# Antibody substitutions against a Mesorhizobium sigma-70 region 2 protein

The target is an RNA polymerase sigma-70 region 2 domain-containing protein from an unclassified Mesorhizobium.

Target sequence: MEVMLREQISIRQIAHTAADECCDVTDPRLIAALRFIARSYRAQSVEAADDLVELTLRTAIQEVDRQPQEISLFSWLSAIMARYRK

Starting antibody Fv, numbered sequentially along each chain: VH: EVQLVQSGAEVKKPGESLKISCKGSGYTDTFYFVGWVRQMPGKGLEWMGFIFLGNSITNYAPSFQGQVTISADKSISTAYLQWSSLKASDTAMYYCARIRVTDTASYLESWGQGTLVTVSS VL: DIQMTQSPSSLSASVGDRVTITCRASQSIKSYLAWYQQKPGKAPKLLIYAASSLHSGVPSRFSGSGSGTDFTLTISSLQPEDFATYYCQQTYMFPFTFGQGTKVEIK

Modelled complex:
Amino acid sequence: MEVMLREQISIRQIAHTAADECCDVTDPRLIAALRFIARSYRAQSVEAADDLVELTLRTAIQEVDRQPQEISLFSWLSAIMARYRK
Amino acid sequence: EVQLVQSGAEVKKPGESLKISCKGSGYTDTFYFVGWVRQMPGKGLEWMGFIFLGNSITNYAPSFQGQVTISADKSISTAYLQWSSLKASDTAMYYCARIRVTDTASYLESWGQGTLVTVSS
Amino acid sequence: DIQMTQSPSSLSASVGDRVTITCRASQSIKSYLAWYQQKPGKAPKLLIYAASSLHSGVPSRFSGSGSGTDFTLTISSLQPEDFATYYCQQTYMFPFTFGQGTKVEIK
Repeated sequence: MEVMLREQISIRQIAHTAADECCDVTDPRLIAALRFIARSYRAQSVEAADDLVELTLRTAIQEVDRQPQEISLFSWLSAIMARYRK
Repeated sequence: EVQLVQSGAEVKKPGESLKISCKGSGYTDTFYFVGWVRQMPGKGLEWMGFIFLGNSITNYAPSFQGQVTISADKSISTAYLQWSSLKASDTAMYYCARIRVTDTASYLESWGQGTLVTVSS
Repeated sequence: DIQMTQSPSSLSASVGDRVTITCRASQSIKSYLAWYQQKPGKAPKLLIYAASSLHSGVPSRFSGSGSGTDFTLTISSLQPEDFATYYCQQTYMFPFTFGQGTKVEIK
């Protein structure tokens, strides 16, 4: 049971989907900050870091019902990303 | 107009602990990234690592991993740099800086005044 | 780690001179490069970010150029307050390494 996408989904496309379904991630400064953190976790390539950002946003969409109210959106998303650090 | 004010100069002996501070003003909640930079006497600038104040996510340059601790207190907009056991080779000027992050750039936009740490017998 | 090599390590120049300082990265850093000025006993100050963008309040005689691996800081007409040490820094991948510095002195 594996579904392969024929076209890569860009961070911009997934950010739009997340904004519609989850949380306001359309602020370009927020996306830049997530890419910054991801580069600290994925030093081997920029592509690997950007894949981690996409994984983070997809996870946030799936878990929106569990979004903590007491921390900022960026703090929540960076915590999700930290789960995938390795 | 982010401003960073660092704690005062320190004179210490080898083996002593030390925690220096960097207090910021003018931050927004989303972009509390603070970097630390070392400058040994007469030498150039060395990147040590960063912290996101919001949830204390940190990154260390390899040569500083395990040598220092970078931490923060979000409630007072303050970042810290800490040694559990100082060495003479830790003698240096230590700067904190606000890291500005955009979709196309990262850079040290505002710098603290520096904290001189002197470690001698 | 990405190594940053500045050239020259020092130079002597007169007021009014055109000064160029180069910075070379050991691998492509695209345009993730910043330039800083440091005077003795003072914290560094940002001059240029993203290789060529002038930071607010920095005089227009400062300019930056380059992308990939080779970068240049230019001072079109050196002023007395420009005698300082200049550093480049790559911010493409951690650790965010600096060049060794270029000291600009009075001739």

All structures and binding outcomes here are computed, and none has been tested experimentally.

## Trial 1

Is light-chain F94L predicted to compromise recognition of the target?

Result: No, predicted recognition is about the same, and the starting design stays. Light-chain F94 packs against target F36, R39 and S40. Leucine keeps only R39 but adds packing and a backbone-to-backbone hydrogen bond with target A43, which may offset the loss.

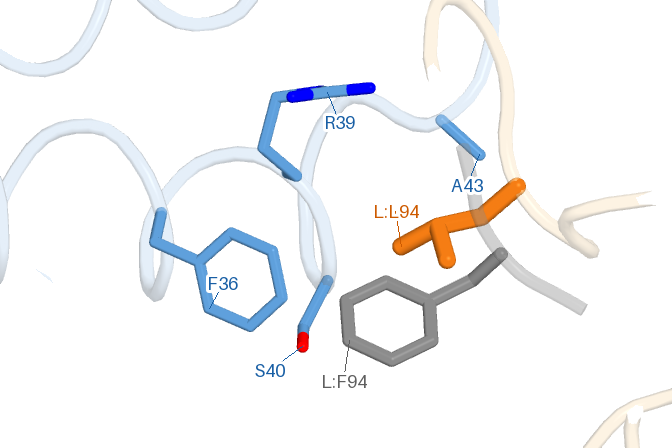
Light-chain F94L is shown with the old side chain in gray, the new one in orange, and target F36, R39, S40 and A43 in blue. Throughout, dashed lines are the polar contacts of just the one model drawn; the text follows the consensus of the predictions, so the two can differ.

## Trial 2

Is the variant with heavy-chain F31D and light-chain F94Q predicted to bind more tightly than the best design so far?

Result: No; predicted binding is weaker, and both are dropped. Heavy-chain F31 rests on target R29, L30 and A33, whereas aspartate finds no stable partner. Light-chain Q94 retains only target S40, and light-chain Y92 loses its backbone hydrogen bond to target R39. Both substitutions replace a nonpolar ring with a polar group, so either could be responsible.

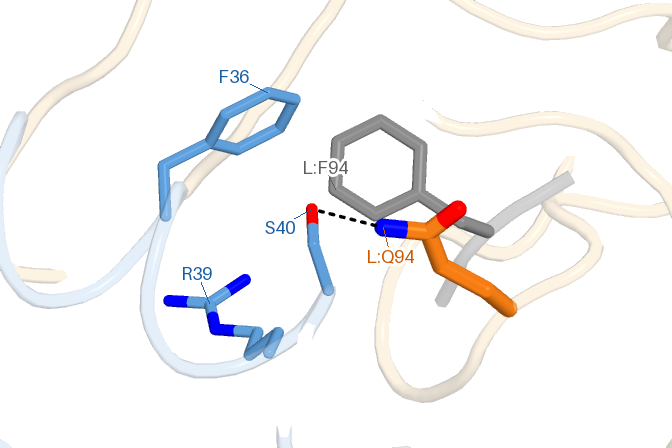
Light-chain F94Q is shown with target F36, R39 and S40.

## Trial 3

Which direction does predicted binding move with heavy-chain F50Y?

Result: Nowhere; it stays roughly flat, so F50 is kept. Tyrosine preserves the packing on target F36 and S40, and adds a hydrogen bond to S40. Contact with target I37 goes, as does the bond from light-chain Y92 to target R39, so gains and losses plausibly cancel.

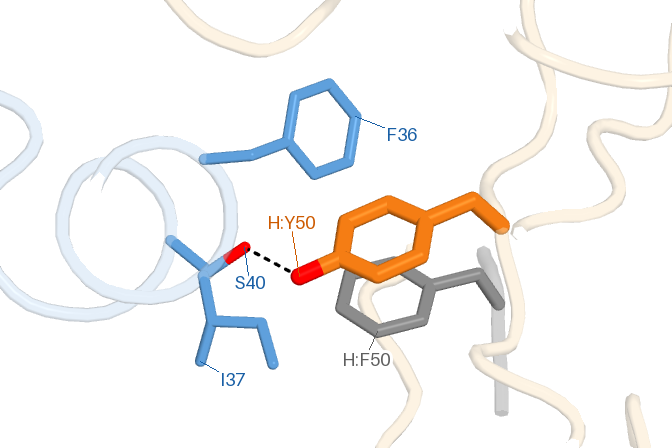
Heavy-chain F50Y is shown with target F36, I37 and S40.

## Trial 4

Does heavy-chain F50R compromise predicted recognition?

Result: Yes, severely, and it is discarded. Phenylalanine lies against target F36, I37 and S40, but with arginine the complex cannot be modelled reliably. Since tyrosine is tolerated, this largely nonpolar patch probably accepts a neutral ring much more readily than a buried charge.

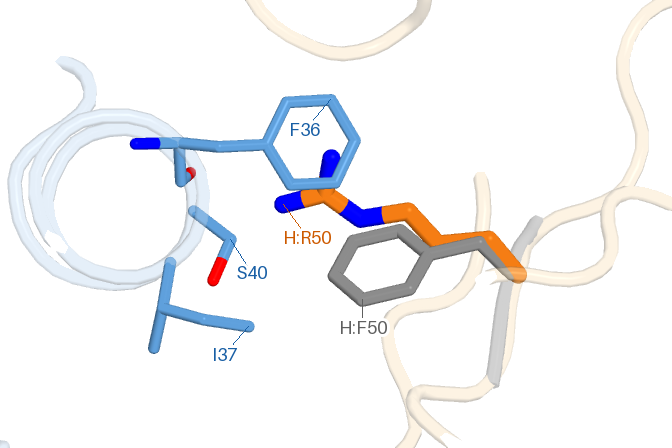
Heavy-chain F50R is laid onto the earlier design's pose, beside target F36, I37 and S40.

## Trial 5

Is the heavy-chain T30P variant expected to bind more tightly than the best design so far?

Result: Yes, it is predicted to bind more tightly, and P30 is carried forward. Threonine at this CDR-H1 position has no lasting contact with the target, while proline packs on target C22. Proline also restricts backbone motion, though neither effect is established as the cause.

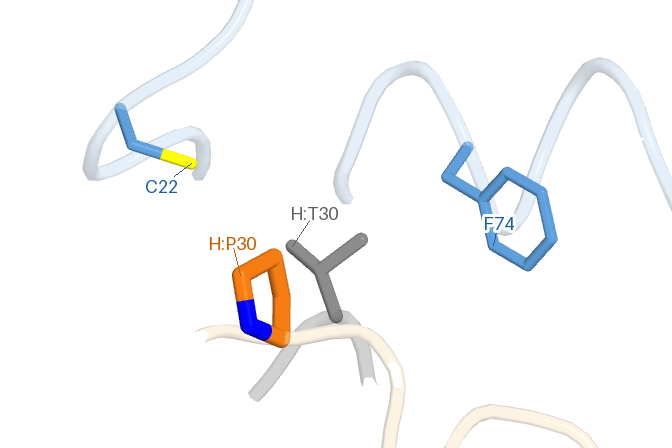
Heavy-chain T30P is shown with target C22 and F74.

## Trial 6

Which way does predicted binding move with heavy-chain N55D and I99S together?

Result: Sharply downward, and neither is kept. Heavy-chain N55 hydrogen-bonds to target S78; aspartate instead bonds to target S75 and packs against it and F74. Heavy-chain I99 packs on target F36, which serine hardly reaches, and heavy-chain V101 loses F36 too. Uncovering that ring is a plausible cost, but the added charge may also contribute.

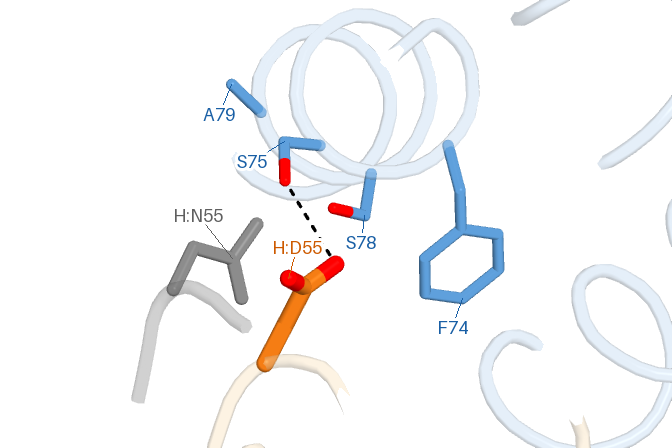
Heavy-chain N55D is shown with target F74, S75, S78 and A79.

## Trial 7

Does heavy-chain F52L harm predicted recognition of the target?

Result: No, predicted recognition improves, and L52 joins the best design so far. Both side chains pack on target F74, so the contacts do not explain the gain. The smaller leucine may fit this part of CDR-H2 more comfortably while remaining nonpolar.

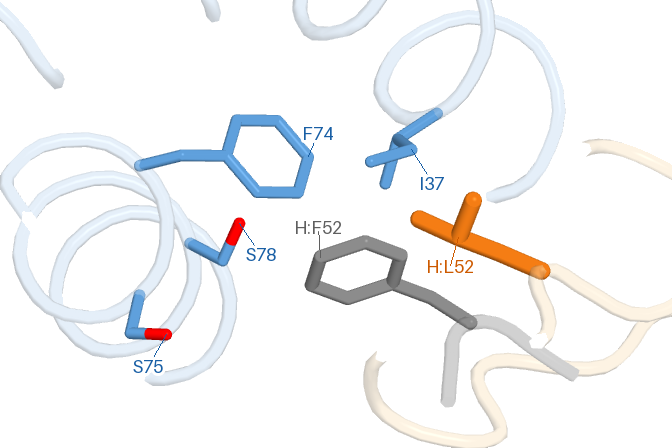
Heavy-chain F52L is shown with target I37, F74, S75 and S78.

## Trial 8

Do heavy-chain N55F and light-chain M93L give tighter predicted binding than the best design so far?

Result: Yes, predicted binding is tighter, and both are carried forward. Heavy-chain N55 by now only grazes target F74 and S78, whereas phenylalanine packs on F74 and S75. At light-chain 93, contact shifts from target A43 and Q44 to S45. A ring beside F74 is an appealing explanation, but neither substitution is tested alone.

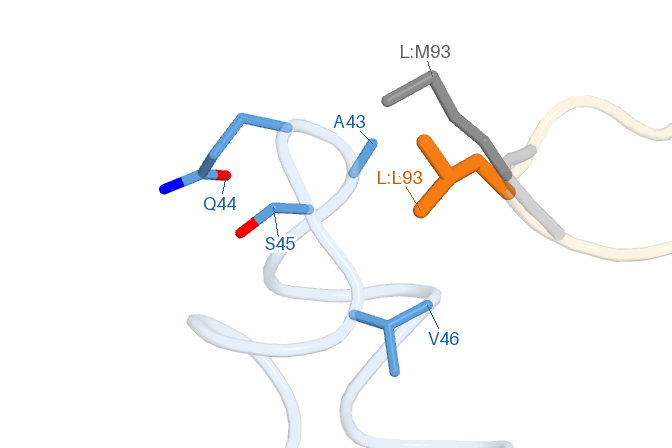
Light-chain M93L is shown with target A43, Q44, S45 and V46.

## Trial 9

Which direction does predicted binding move with the heavy-chain reversion P30T?

Result: It stays about level, and P30 remains. Proline now packs on target C22, C23 and R29, which threonine only brushes. Losing this packing costs little, so the advantage seen in trial 5 may depend on the surrounding residues or be less robust than it first appears.

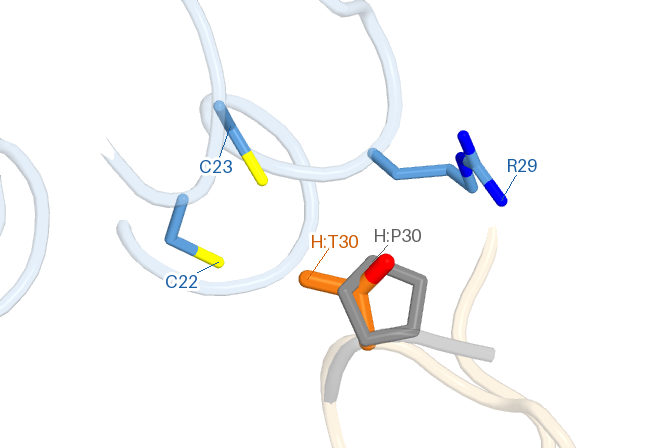
Heavy-chain P30T is shown with target C22, C23 and R29.

## Trial 10

Are heavy-chain P30L and N59R together predicted to compromise recognition?

Result: Yes, predicted recognition is far worse, and both are dropped. Leucine keeps target C22 and C23 but loses R29. Heavy-chain N59 simply packs on target S40; arginine adds hydrogen bonds to its side chain and backbone and reaches target Y41. Meanwhile, light-chain F94 loses target F36 and R39. The long arginine may disturb this central packing, although its effect cannot be separated from the leucine's.

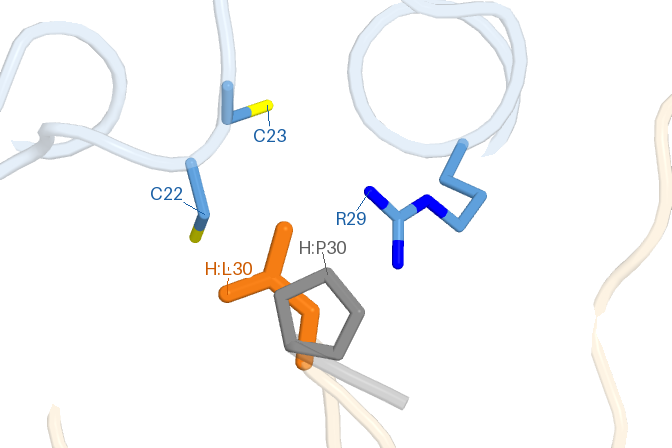
Heavy-chain P30L is shown with target C22, C23 and R29.

## Trial 11

Is the variant with heavy-chain F55Y and light-chain F94S expected to bind more tightly than the best design so far?

Result: No; predicted binding is weaker, so both phenylalanines stay. Heavy-chain Y55 preserves the packing on target F74 and S75. Light-chain S94 keeps target S40 but gives up F36 and R39. That loss makes the small, polar serine the likelier cause, though the tyrosine is not cleared.

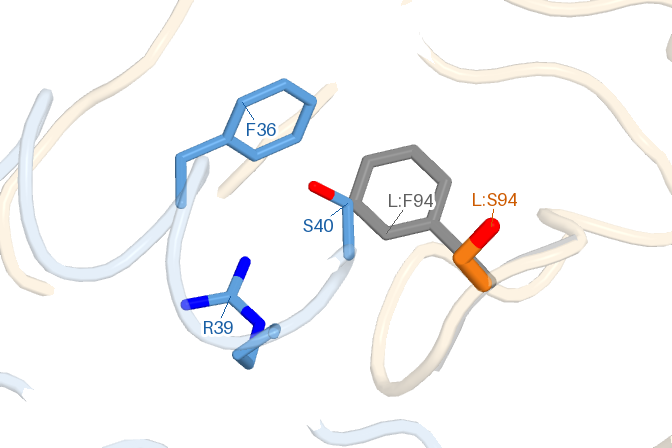
Light-chain F94S is shown with target F36, R39 and S40.

## Trial 12

Where does predicted binding go with heavy-chain L52K?

Result: Downward, and L52 stays. Lysine still packs on target F74, while heavy-chain P30 loses target R29. Lysine's hydrocarbon stem can mimic leucine, but its charged tip is probably costly in this nonpolar setting.

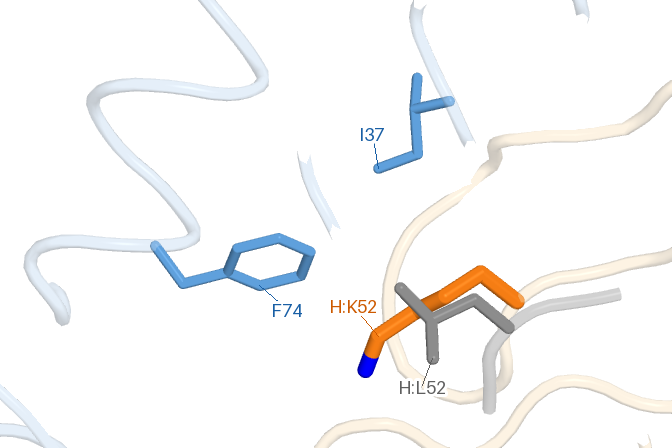
Heavy-chain L52K is shown with target I37 and F74.

## Trial 13

Do light-chain L93Y and F94L together compromise predicted recognition?

Result: Yes, predicted recognition suffers, and neither is kept. Position 93 trades target S45 for Q44, and position 94 keeps target R39 but loses F36 and S40. Heavy-chain F55 also loses target S75. F94L alone is tolerated in trial 1, but here it lacks the compensating bond to target A43, so the tyrosine, the pairing or the changed background could be responsible.

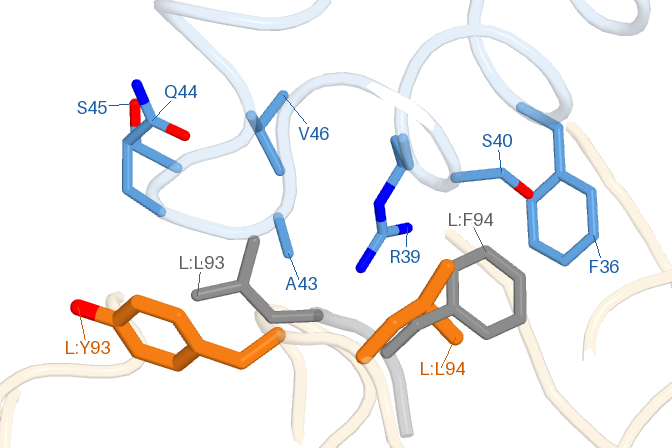
Light-chain F94L and L93Y are shown with target F36, R39, S40 and A43 through V46.

## Trial 14

Is the heavy-chain P30S variant predicted to bind more tightly than the best design so far?

Result: No, predicted binding is essentially unchanged, and P30 stays. Serine holds target C22 but lets go of C23 and R29, while light-chain L93 picks up target V46. As with threonine, the proline's extra contacts appear dispensable in this design.

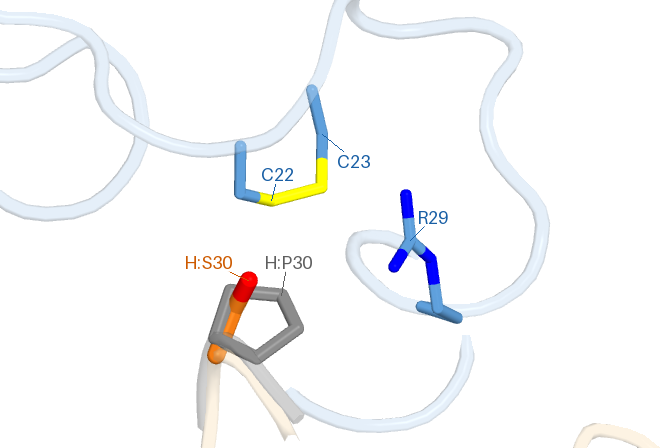
Heavy-chain P30S is shown with target C22, C23 and R29.

## Trial 15

Which direction does predicted binding move with light-chain Y92S?

Result: Neither way to speak of, so Y92 remains. The hydrogen bond to target R39 uses this residue's backbone and survives the substitution. The ring's packing on target V46 disappears, but light-chain L93 gains V46 and A43, which may compensate.

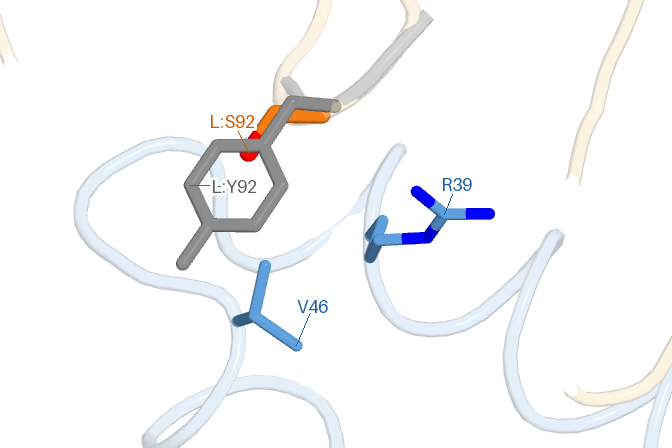
Light-chain Y92S is shown with target R39 and V46.

## Trial 16

Is heavy-chain F31L predicted to compromise recognition of the target?

Result: No, predicted recognition is largely unaffected, and F31 is retained. Phenylalanine spans target C23, R29, L30, A33 and F74, while leucine packs on C22, C23 and F74. Unlike the aspartate of trial 2, it stays engaged, suggesting that nonpolar character matters more here than the ring itself.

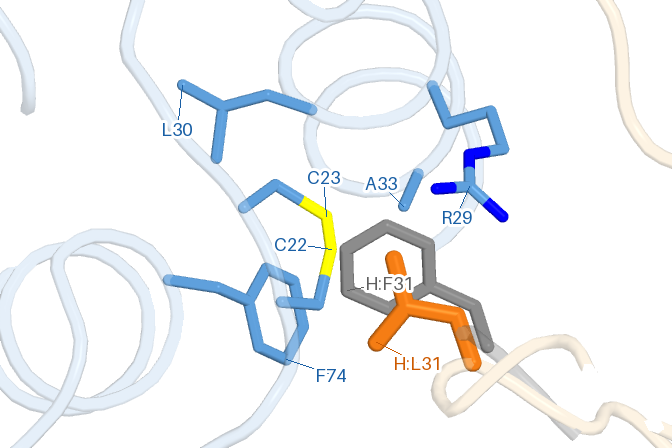
Heavy-chain F31L is shown with target C22, C23, R29, L30, A33 and F74.

## Trial 17

Do heavy-chain F33G and D103W give tighter predicted binding than the best design so far?

Result: No; predicted binding is much weaker, and both are discarded. Heavy-chain F33 covers target A33, F36 and I37, whereas glycine makes no persistent contact. Tryptophan keeps the aspartate's backbone hydrogen bond to target R35 and adds packing on target Q8, I11, R12, I31 and R35. Heavy-chain P30 and F31 also lose contacts. The new packing may fail to repay a central cavity, or may itself shift the antibody.

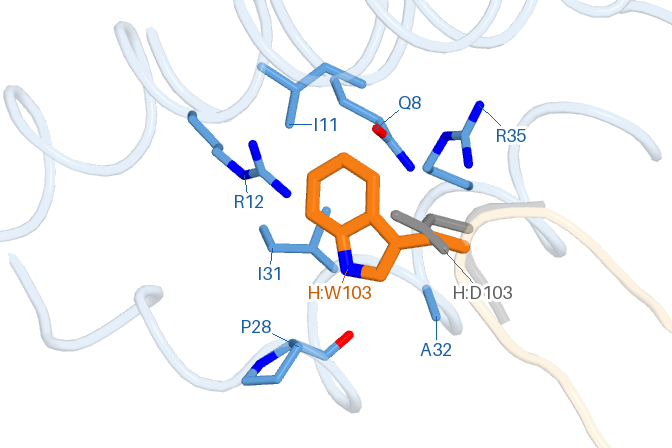
Heavy-chain D103W is shown with the old binder laid onto the new pose, near target Q8, I11, R12, I31 and R35.

## Trial 18

Which way does predicted binding move with heavy-chain L52W and light-chain Y92I?

Result: Downward, and neither is kept. Tryptophan still packs on target F74, but heavy-chain F55 loses F74 and gains target A79. Light-chain I92 preserves both the backbone bond to target R39 and the packing on V46. Crowding by tryptophan is the likelier explanation, consistent with leucine outperforming phenylalanine there, but it is not tested alone.

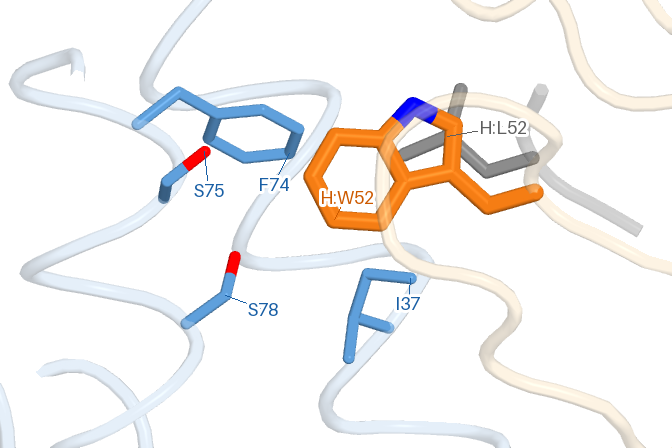
Heavy-chain L52W is shown with target I37, F74, S75 and S78.

## The final design

The best design overall comes from trial 8 and carries heavy-chain T30P, F52L and N55F with light-chain M93L. Its interface is modelled with confidence, and its predicted binding is far better than the starting design's.

Final sequence: VH: EVQLVQSGAEVKKPGESLKISCKGSGYTDPFYFVGWVRQMPGKGLEWMGFILLGFSITNYAPSFQGQVTISADKSISTAYLQWSSLKASDTAMYYCARIRVTDTASYLESWGQGTLVTVSS VL: DIQMTQSPSSLSASVGDRVTITCRASQSIKSYLAWYQQKPGKAPKLLIYAASSLHSGVPSRFSGSGSGTDFTLTISSLQPEDFATYYCQQTYLFPFTFGQGTKVEIK

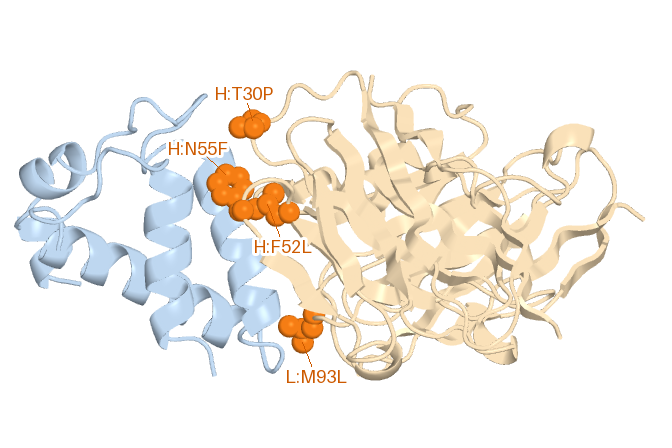
The final complex is shown with the target in pale blue, the binder in pale orange, and side chains that differ from the start as orange spheres.

## What this target wants from a binder

The predictions favor nonpolar cover for the target helix around F36, supplied by heavy-chain F33, F50, I57, I99 and V101 and light-chain F94 and F96. Heavy-chain 50 accepts either phenylalanine or tyrosine. Alongside, heavy-chain S106 and the backbones of light-chain T91 and Y92 hydrogen-bond to target R39, and the heavy-chain D103 backbone bonds to target R35.

Around target F74, they favor a medium-sized nonpolar residue at heavy-chain 52 and phenylalanine or leucine at heavy-chain 31. Heavy-chain F55 and light-chain L93 are supported only as a pair. Heavy-chain 30 and light-chain 92 are more forgiving, each accepting serine.

The predictions disfavor positive charge at heavy-chain 50 and 52. Less certainly, since these substitutions come in pairs, they warn against great bulk at heavy-chain 52 or 59 and against small or polar replacements at heavy-chain 31, 33 and 99 or light-chain 94. Extra contacts do not rescue predicted binding in the variants that lose packing on target F36.